# Minibinder variants against a DUF924 domain-containing protein

The target is a DUF924 domain-containing protein from Lactobacillales.

Target sequence: MDYTDVLDFWFKELDSKQWFNGGDQVDQLIIDNFSKLHGQVAAGEHADWRQDVKGRLAEIIVLDQFSRNIYRQSGQAYAYDNMALALAQEGIRHADLSGLTVEERGFFYMPFMHSESLKIHEQALELFASEPGLSHRLKYEKMHYDIIKEYGRYPYRNDYLGRENTPEEEEYLKHNEGF

Starting binder: QLSDEEKRFVAGIVAVARRKYPDFPENPRATPEALLDAYFDVRDEYEERGEDVSYARAARLANRSL

In silico complex, binder last:
Amino acid sequence: MDYTDVLDFWFKELDSKQWFNGGDQVDQLIIDNFSKLHGQVAAGEHADWRQDVKGRLAEIIVLDQFSRNIYRQSGQAYAYDNMALALAQEGIRHADLSGLTVEERGFFYMPFMHSESLKIHEQALELFASEPGLSHRLKYEKMHYDIIKEYGRYPYRNDYLGRENTPEEEEYLKHNEGF
Amino acid sequence: QLSDEEKRFVAGIVAVARRKYPDFPENPRATPEALLDAYFDVRDEYEERGEDVSYARAARLANRSL
């Protein structure tokens, strides 16, 4: 299985509604078809994909997106976020992203939005704002930035990561349970 | 039309703002859509001025602006 199989699945077989609201059906497709590949990418076995900007994108999608589909409602969903972020940072520095579509670049930048570092979110704001076609993602980044600025973390992850909620986080979570 | 994530965000920031500001008024004009739009206006205005605002304070200001 090669990185083109990842990109064909994500961009050709799925549509935008399925990216964000695919539910159990999309999760099961990814589990059934990509669980072995996910393990290989997470072990670093596909560094050869980084020779091509599309291969870099696929590696990021596997680590950032597929992890969330495979490990829904588990702290394991977040276990690969720092690797995906490092790959995105290196890709921005060393690859030509102009060959990607605007939506492909949107997913290339998603590891920045998923970080719990305020400093990384300052960079995410700049990345999404630099792309006129990503104004919708910039809106979501502003929402995420404001949460990280307030709490220093994503409160909805606390239960999955064994972190205790503060009283303010508890009040926020009564109305934002990820549904 | 707000996404489910946008609706949850609005509900969460209002809940926190009501806890921090016990005199946070109910405002019939503060539908989730109107409140979120006003919220972005407030936060973006503070950012343009180089000034800090918590999301709870921005939500209170947005609510009062409607």

All structures and binding outcomes here come from computation, not measurement.

## 1. D4G+R19N

In the binder's first helix, Asp4 has no steady target contact, while Arg19 rests against target Glu171. The interaction is predicted to be essentially unaffected. Gly4 also stays clear, and the shorter Asn19 only grazes Glu171, suggesting that a positive charge is dispensable here. The starting binder remains the running best.

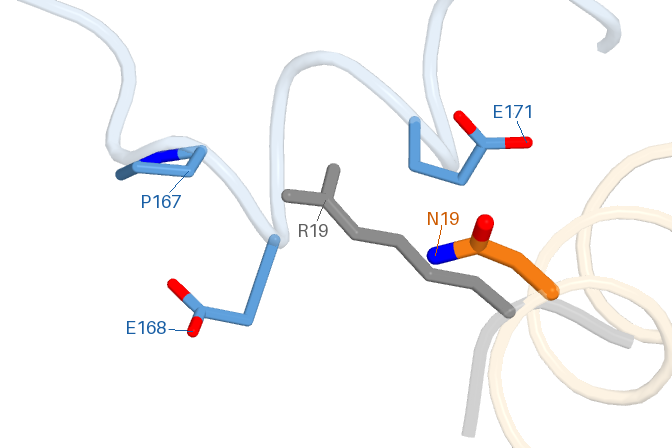
R19N near target Pro167, Glu168 and Glu171, with the old side chain gray, the new one orange and target residues blue. Dashes in these pictures mark polar contacts in a single prediction; the discussion ignores those that don't recur across predictions.

## 2. R19Q+R60M

Binder Arg19 lies against target Glu171, and Arg60, in the third helix, has no lasting target contact. This variant may well bind more tightly than the running best, according to the prediction, and both substitutions carry forward. Gln19, longer than asparagine, keeps the Glu171 contact, while Met60 stays off the target. No new contact explains the gain, and neither substitution can be credited separately.

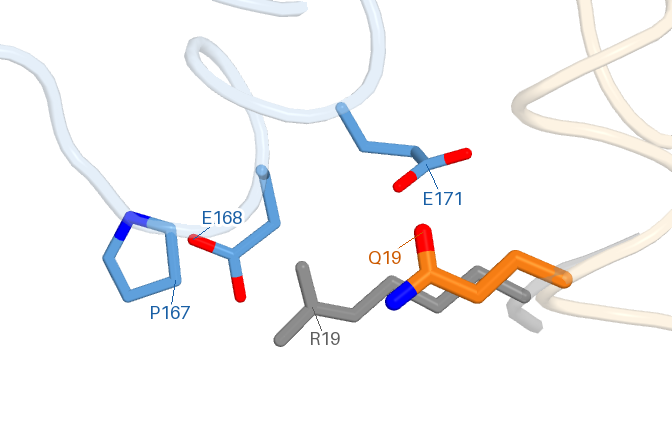
R19Q near target Pro167, Glu168 and Glu171.

## 3. I13L

Binder Ile13, in the first helix, makes no steady contact with the target. Carrying I13L, the binder greatly underperforms the running best in predicted binding, so isoleucine stays. Leu13 is also off the interface, yet binder Tyr55 loses touch with target Ile147. The differently branched side chain may disturb how the binder's helices fit together.

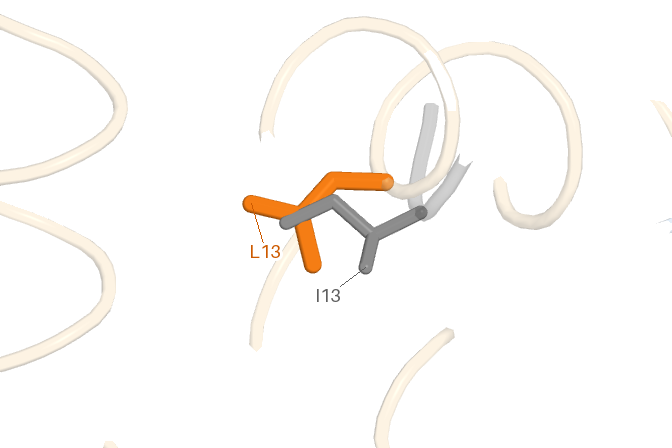
I13L, with no target residue close enough to be drawn.

## 4. K7R+A11I

In the first helix, binder Lys7 has no consistent target contact and Ala11 just brushes target His175. The modelled interaction suffers badly, and the pair is dropped. The variant cannot be placed reliably on the target, so contacts offer no explanation. Both side chains grow, but this variant cannot show whether either alone is harmful.

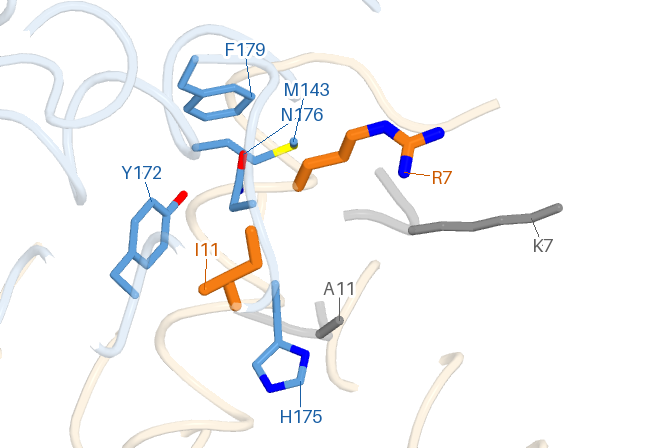
K7R+A11I laid onto the earlier design's pose, near target Met143, Tyr172, His175, Asn176 and Phe179.

## 5. E6R+F9I

Binder Glu6 forms a salt bridge with target Lys139 and touches Tyr140 and Met143. One helical turn along, binder Phe9 sits against target Met143, Ile147 and Phe179. This variant is expected to bind far less tightly than the running best and is discarded. Its position on the target is uncertain. Arg6 could repel Lys139, and Ile9 could underfill the hydrophobic patch; either might suffice.

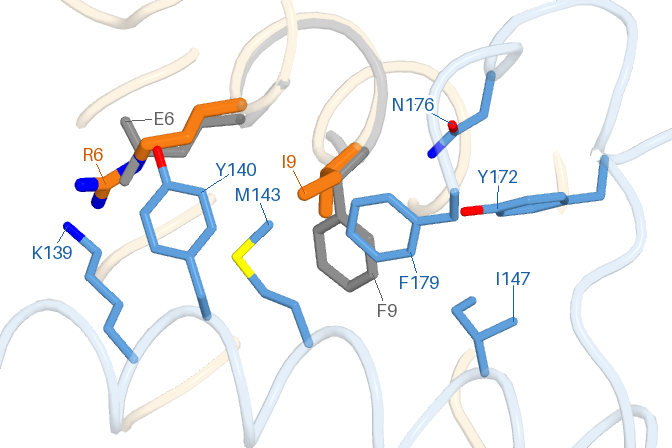
E6R+F9I laid onto the earlier design's pose, near target Lys139, Tyr140, Met143, Ile147 and Phe179.

## 6. A11Q+V53A

Binder Ala11 lightly touches target His175, while Val53, in the loop before the third helix, hydrogen-bonds through its backbone to target Lys149. With A11Q+V53A, predicted binding falls far below that of the running best, and neither is kept. No dependable binding geometry emerges. Alanine retains the backbone atoms but may support the loop less well, although Gln11 could equally be responsible.

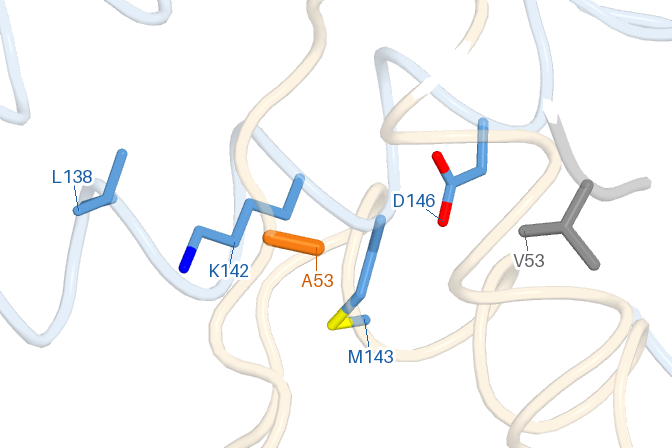
V53A laid onto the earlier design's pose, near target Leu138, Lys142, Met143 and Asp146.

## 7. V53I+Y55F

Binder Val53 makes the backbone hydrogen bond to target Lys149. Binder Tyr55, in the third helix, contacts target Ile147, Glu150 and Tyr151, and hydrogen-bonds to the last. The computed interaction benefits, making this the running best.

Ile53 preserves the backbone bond. Phe55 gives up the hydrogen bond and the Ile147 contact, and lies against target Asp146, Glu150, Tyr151 and Tyr172. Elsewhere, binder Glu5 gains a hydrogen bond to target His144, and binder Lys7 replaces Phe9 against target Phe179. Without its hydroxyl, the ring may settle more comfortably, though Ile53 may also contribute.

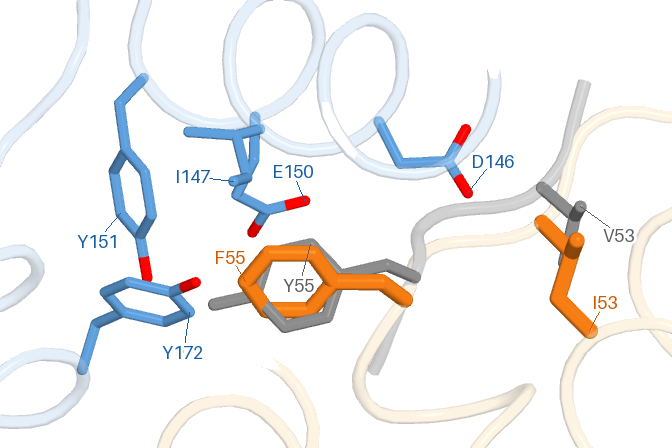
V53I+Y55F near target Asp146, Ile147, Glu150, Tyr151 and Tyr172.

## 8. R8G+F9S

Binder Arg8 leans on target Asn176, and Phe9 covers target Met143 and Ile147. The variant is predicted to bind much more weakly than the running best and is set aside. It finds no well-defined placement. Serine probably leaves the hydrophobic patch uncovered, while glycine removes a contacting side chain and may loosen the first helix. The two effects cannot be separated.

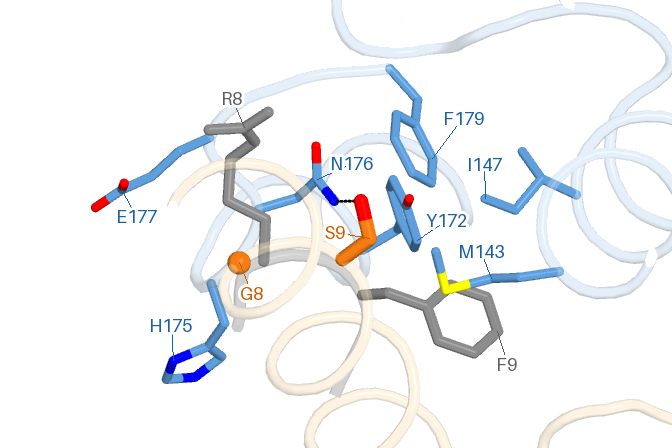
R8G+F9S near target Met143, Ile147, Tyr172, Asn176 and Phe179.

## 9. L36E

Binder Leu36, in the second helix, makes only glancing contact with target Lys139. The L36E binder greatly underperforms the running best in modelled binding, so leucine stays. Although glutamate could in principle pair with Lys139, no trustworthy complex results. A charge may be costly this close to target Met143 and Phe179, or leucine may be needed for the binder's own fold.

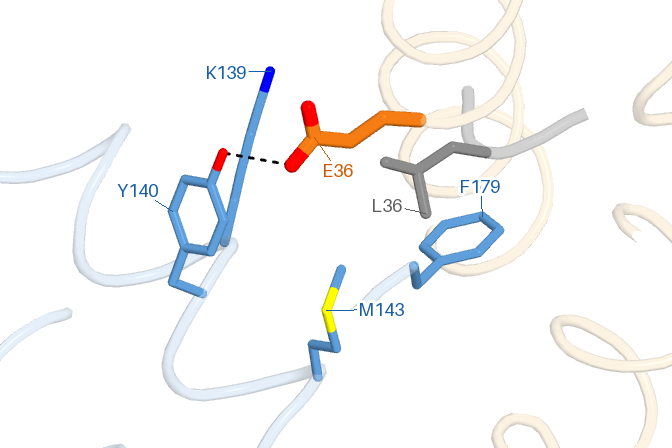
L36E near target Lys139, Tyr140, Met143 and Phe179.

## 10. F40H

Binder Phe40, also in the second helix, presses against target Lys139 and Met143. The predicted interaction suffers heavily, and F40H is rejected. His40 only skims target Lys142 and Met143. Binder Glu6 loses its salt bridge to Lys139, and binder Lys7 and Ala11 part from target Phe179 and His175, respectively. A smaller, more polar ring probably covers the methionine and the lysine's hydrocarbon stem poorly.

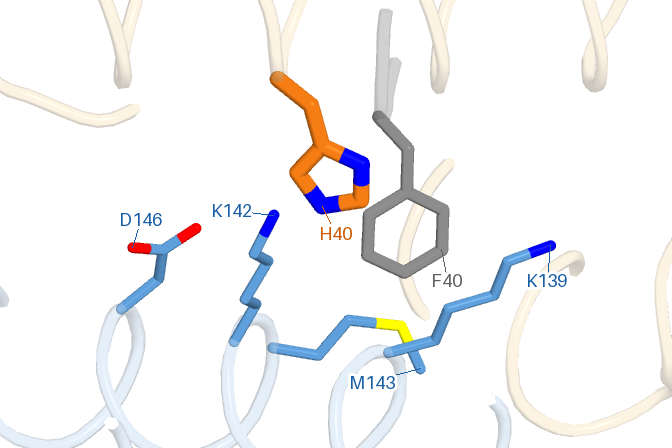
F40H near target Lys139, Lys142, Met143 and Asp146.

## 11. F40Q+I53E

Binder Phe40 contacts target Lys139 and Met143, and the backbone of binder Ile53 bonds to target Lys149. This variant is expected to bind far less tightly than the running best and goes no further. Its docking is unresolved. The result fits F40H in suggesting that position 40 needs a nonpolar side chain, but Glu53 may also unsettle the loop.

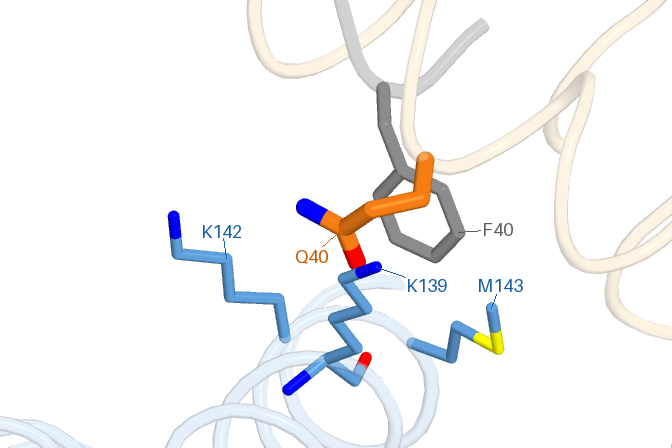
F40Q near target Lys139, Lys142 and Met143.

## 12. V16I+D52E

Binder Val16, in the first helix, touches target Glu171 and Tyr172, while loop residue Asp52 forms a salt bridge with target Lys149. With V16I+D52E, the binder trails the running best by a wide margin in predicted binding, and both are dropped.

The new residues keep those contacts, and binder Phe55 gains target Ile147. However, binder Ile53 loses its backbone bond to Lys149, and binder Lys7 and Ala11 separate from target Phe179 and His175. One extra carbon at either position may nudge the binder out of alignment.

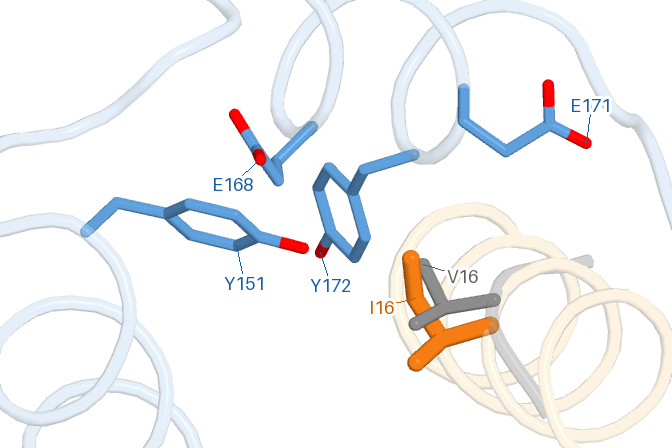
V16I near target Tyr151, Glu168, Glu171 and Tyr172.

## 13. F9H

Binder Phe9 rests on target Met143 and Ile147. The modelled interaction suffers greatly, so phenylalanine stays.

His9 keeps both contacts, adds target His144 and Tyr154, and hydrogen-bonds to target Tyr172, but the binder shifts. Its Leu2 now meets target Asn21 and Tyr140, and its Ser3 meets target Phe20. Binder Ser3 and Glu5 let go of Tyr140, and Glu5 loses its bond to His144. Together with the isoleucine and serine variants, this suggests that a large nonpolar ring seats the helix in a way that extra contacts cannot replace.

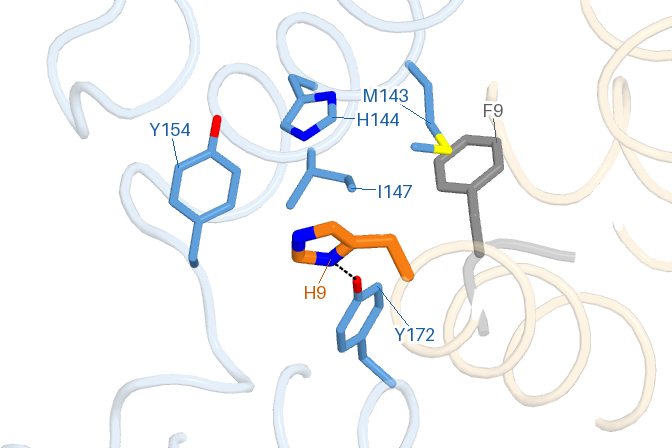
F9H near target Met143, His144, Ile147, Tyr154 and Tyr172.

## 14. A11I

Binder Ala11 sits against His175, in a target loop. Taken alone, A11I is predicted to bind more tightly than the running best, and it carries forward.

Ile11 reaches both target His175 and Asn176. Binder Val10, Val14 and Leu35 now gather around target Phe179, which binder Lys7 releases. The larger side chain plausibly steadies the target's tail against a nonpolar binder surface. The loss with K7R+A11I may therefore stem from Arg7 or from the combination, although that binder also lacked V53I+Y55F.

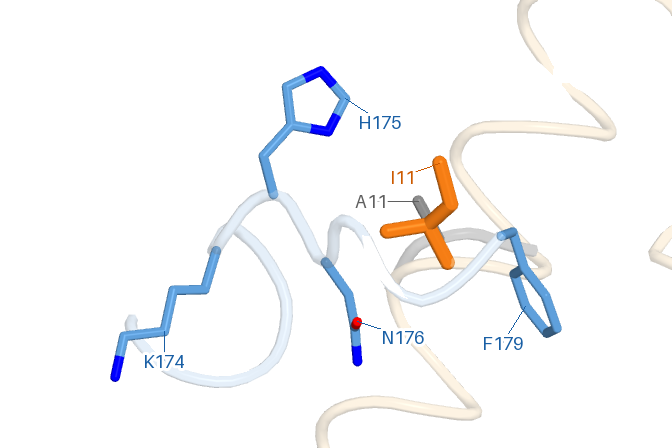
A11I near target Lys174, His175, Asn176 and Phe179.

## 15. V14I+V16W

Binder Val14 touches target Phe179, and Val16 touches target Glu171 and Tyr172. Carrying V14I+V16W, the binder greatly underperforms the running best in computed binding, and the pair is discarded. No convincing arrangement on the target appears. Tryptophan may be too bulky, consistent with the loss in the V16I variant, but neither variant isolates position 16.

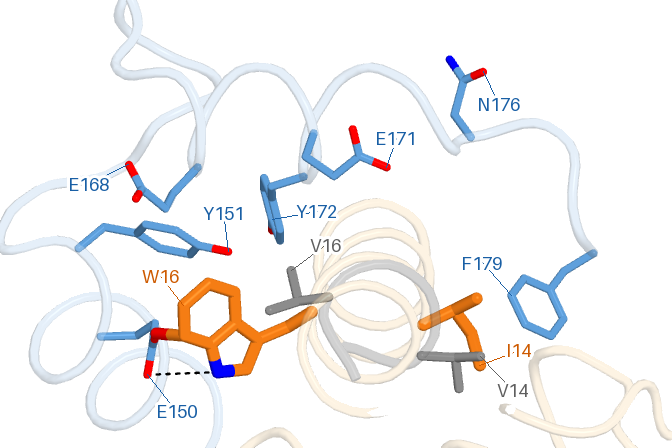
V14I+V16W near target Glu150, Tyr151, Glu171, Tyr172 and Phe179.

## 16. D44W

Binder Asp44, in the second helix, forms a salt bridge with target Lys142. The predicted interaction suffers severely, so aspartate stays.

Trp44 lies against target Leu125, Lys142 and Tyr145, and binder Phe55 gains target Ile147. But the salt bridge disappears, and binder Arg43 comes close to the similarly charged target Lys149. Binder Val10 and Val14 lose target Phe179, and Ile11 loses target Asn176. The added surface apparently cannot repay the lost charge pairing and the loosened tail.

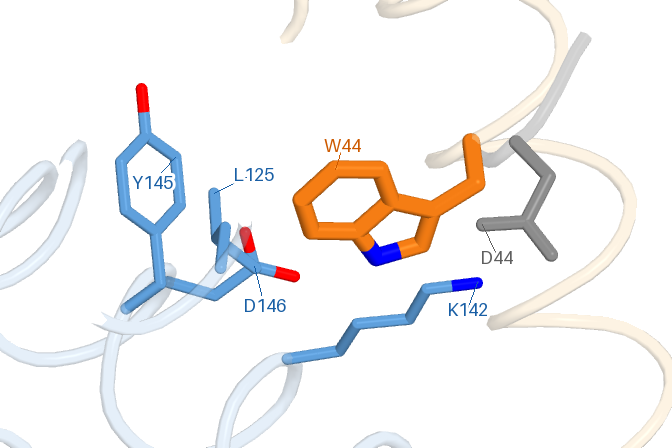
D44W near target Leu125, Lys142, Tyr145 and Asp146.

## The overall best design

The best design carries A11I+R19Q+V53I+Y55F+R60M. It is predicted to bind far better than the starting binder, with a confidently modelled interface.

Final binder: QLSDEEKRFVIGIVAVARQKYPDFPENPRATPEALLDAYFDVRDEYEERGEDISFARAAMLANRSL

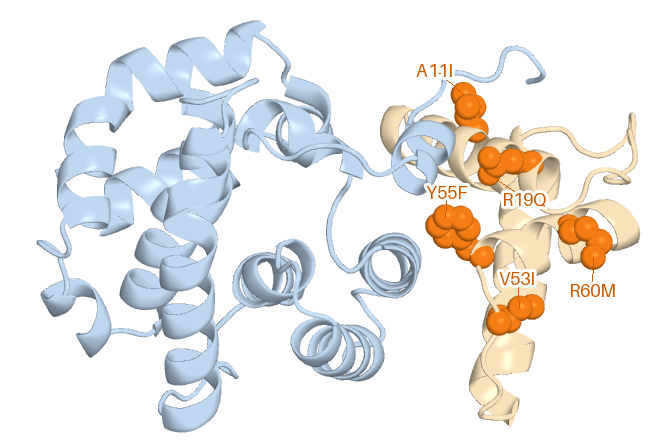
The final complex, with the target pale blue, the binder pale orange and side chains that differ from the start as orange spheres.

## What this target wants from a binder

The predictions favor nonpolar aromatic rings on the target's central helix: binder Phe9 over Met143 and Ile147, and binder Phe40 over Lys139, Lys142 and Met143. Histidine substitutes for neither. Binder Phe55, introduced together with Ile53, suits the surface around target Tyr151 and Tyr172.

Around those rings, the favored design pairs binder Glu6, Asp44 and Asp52 with target Lys139, Lys142 and Lys149, respectively, with Ile53 adding a backbone bond to Lys149. Binder Tyr39 and Arg43 engage target Asp146, while binder Ser3 and Glu5 hydrogen-bond to target Tyr140 and His144.

At the target's tail, the predictions favor binder Ile11 against His175 and Asn176, with binder Val10, Val14, Pro32 and Leu35 around Phe179. Binder position 19 needs no positive charge.

They disfavor polar replacements at binder positions 9, 36 and 40, tryptophan in place of Asp44 and, less certainly, anything larger than Val16. Even binder Ile13, which has no steady target contact, is best left alone.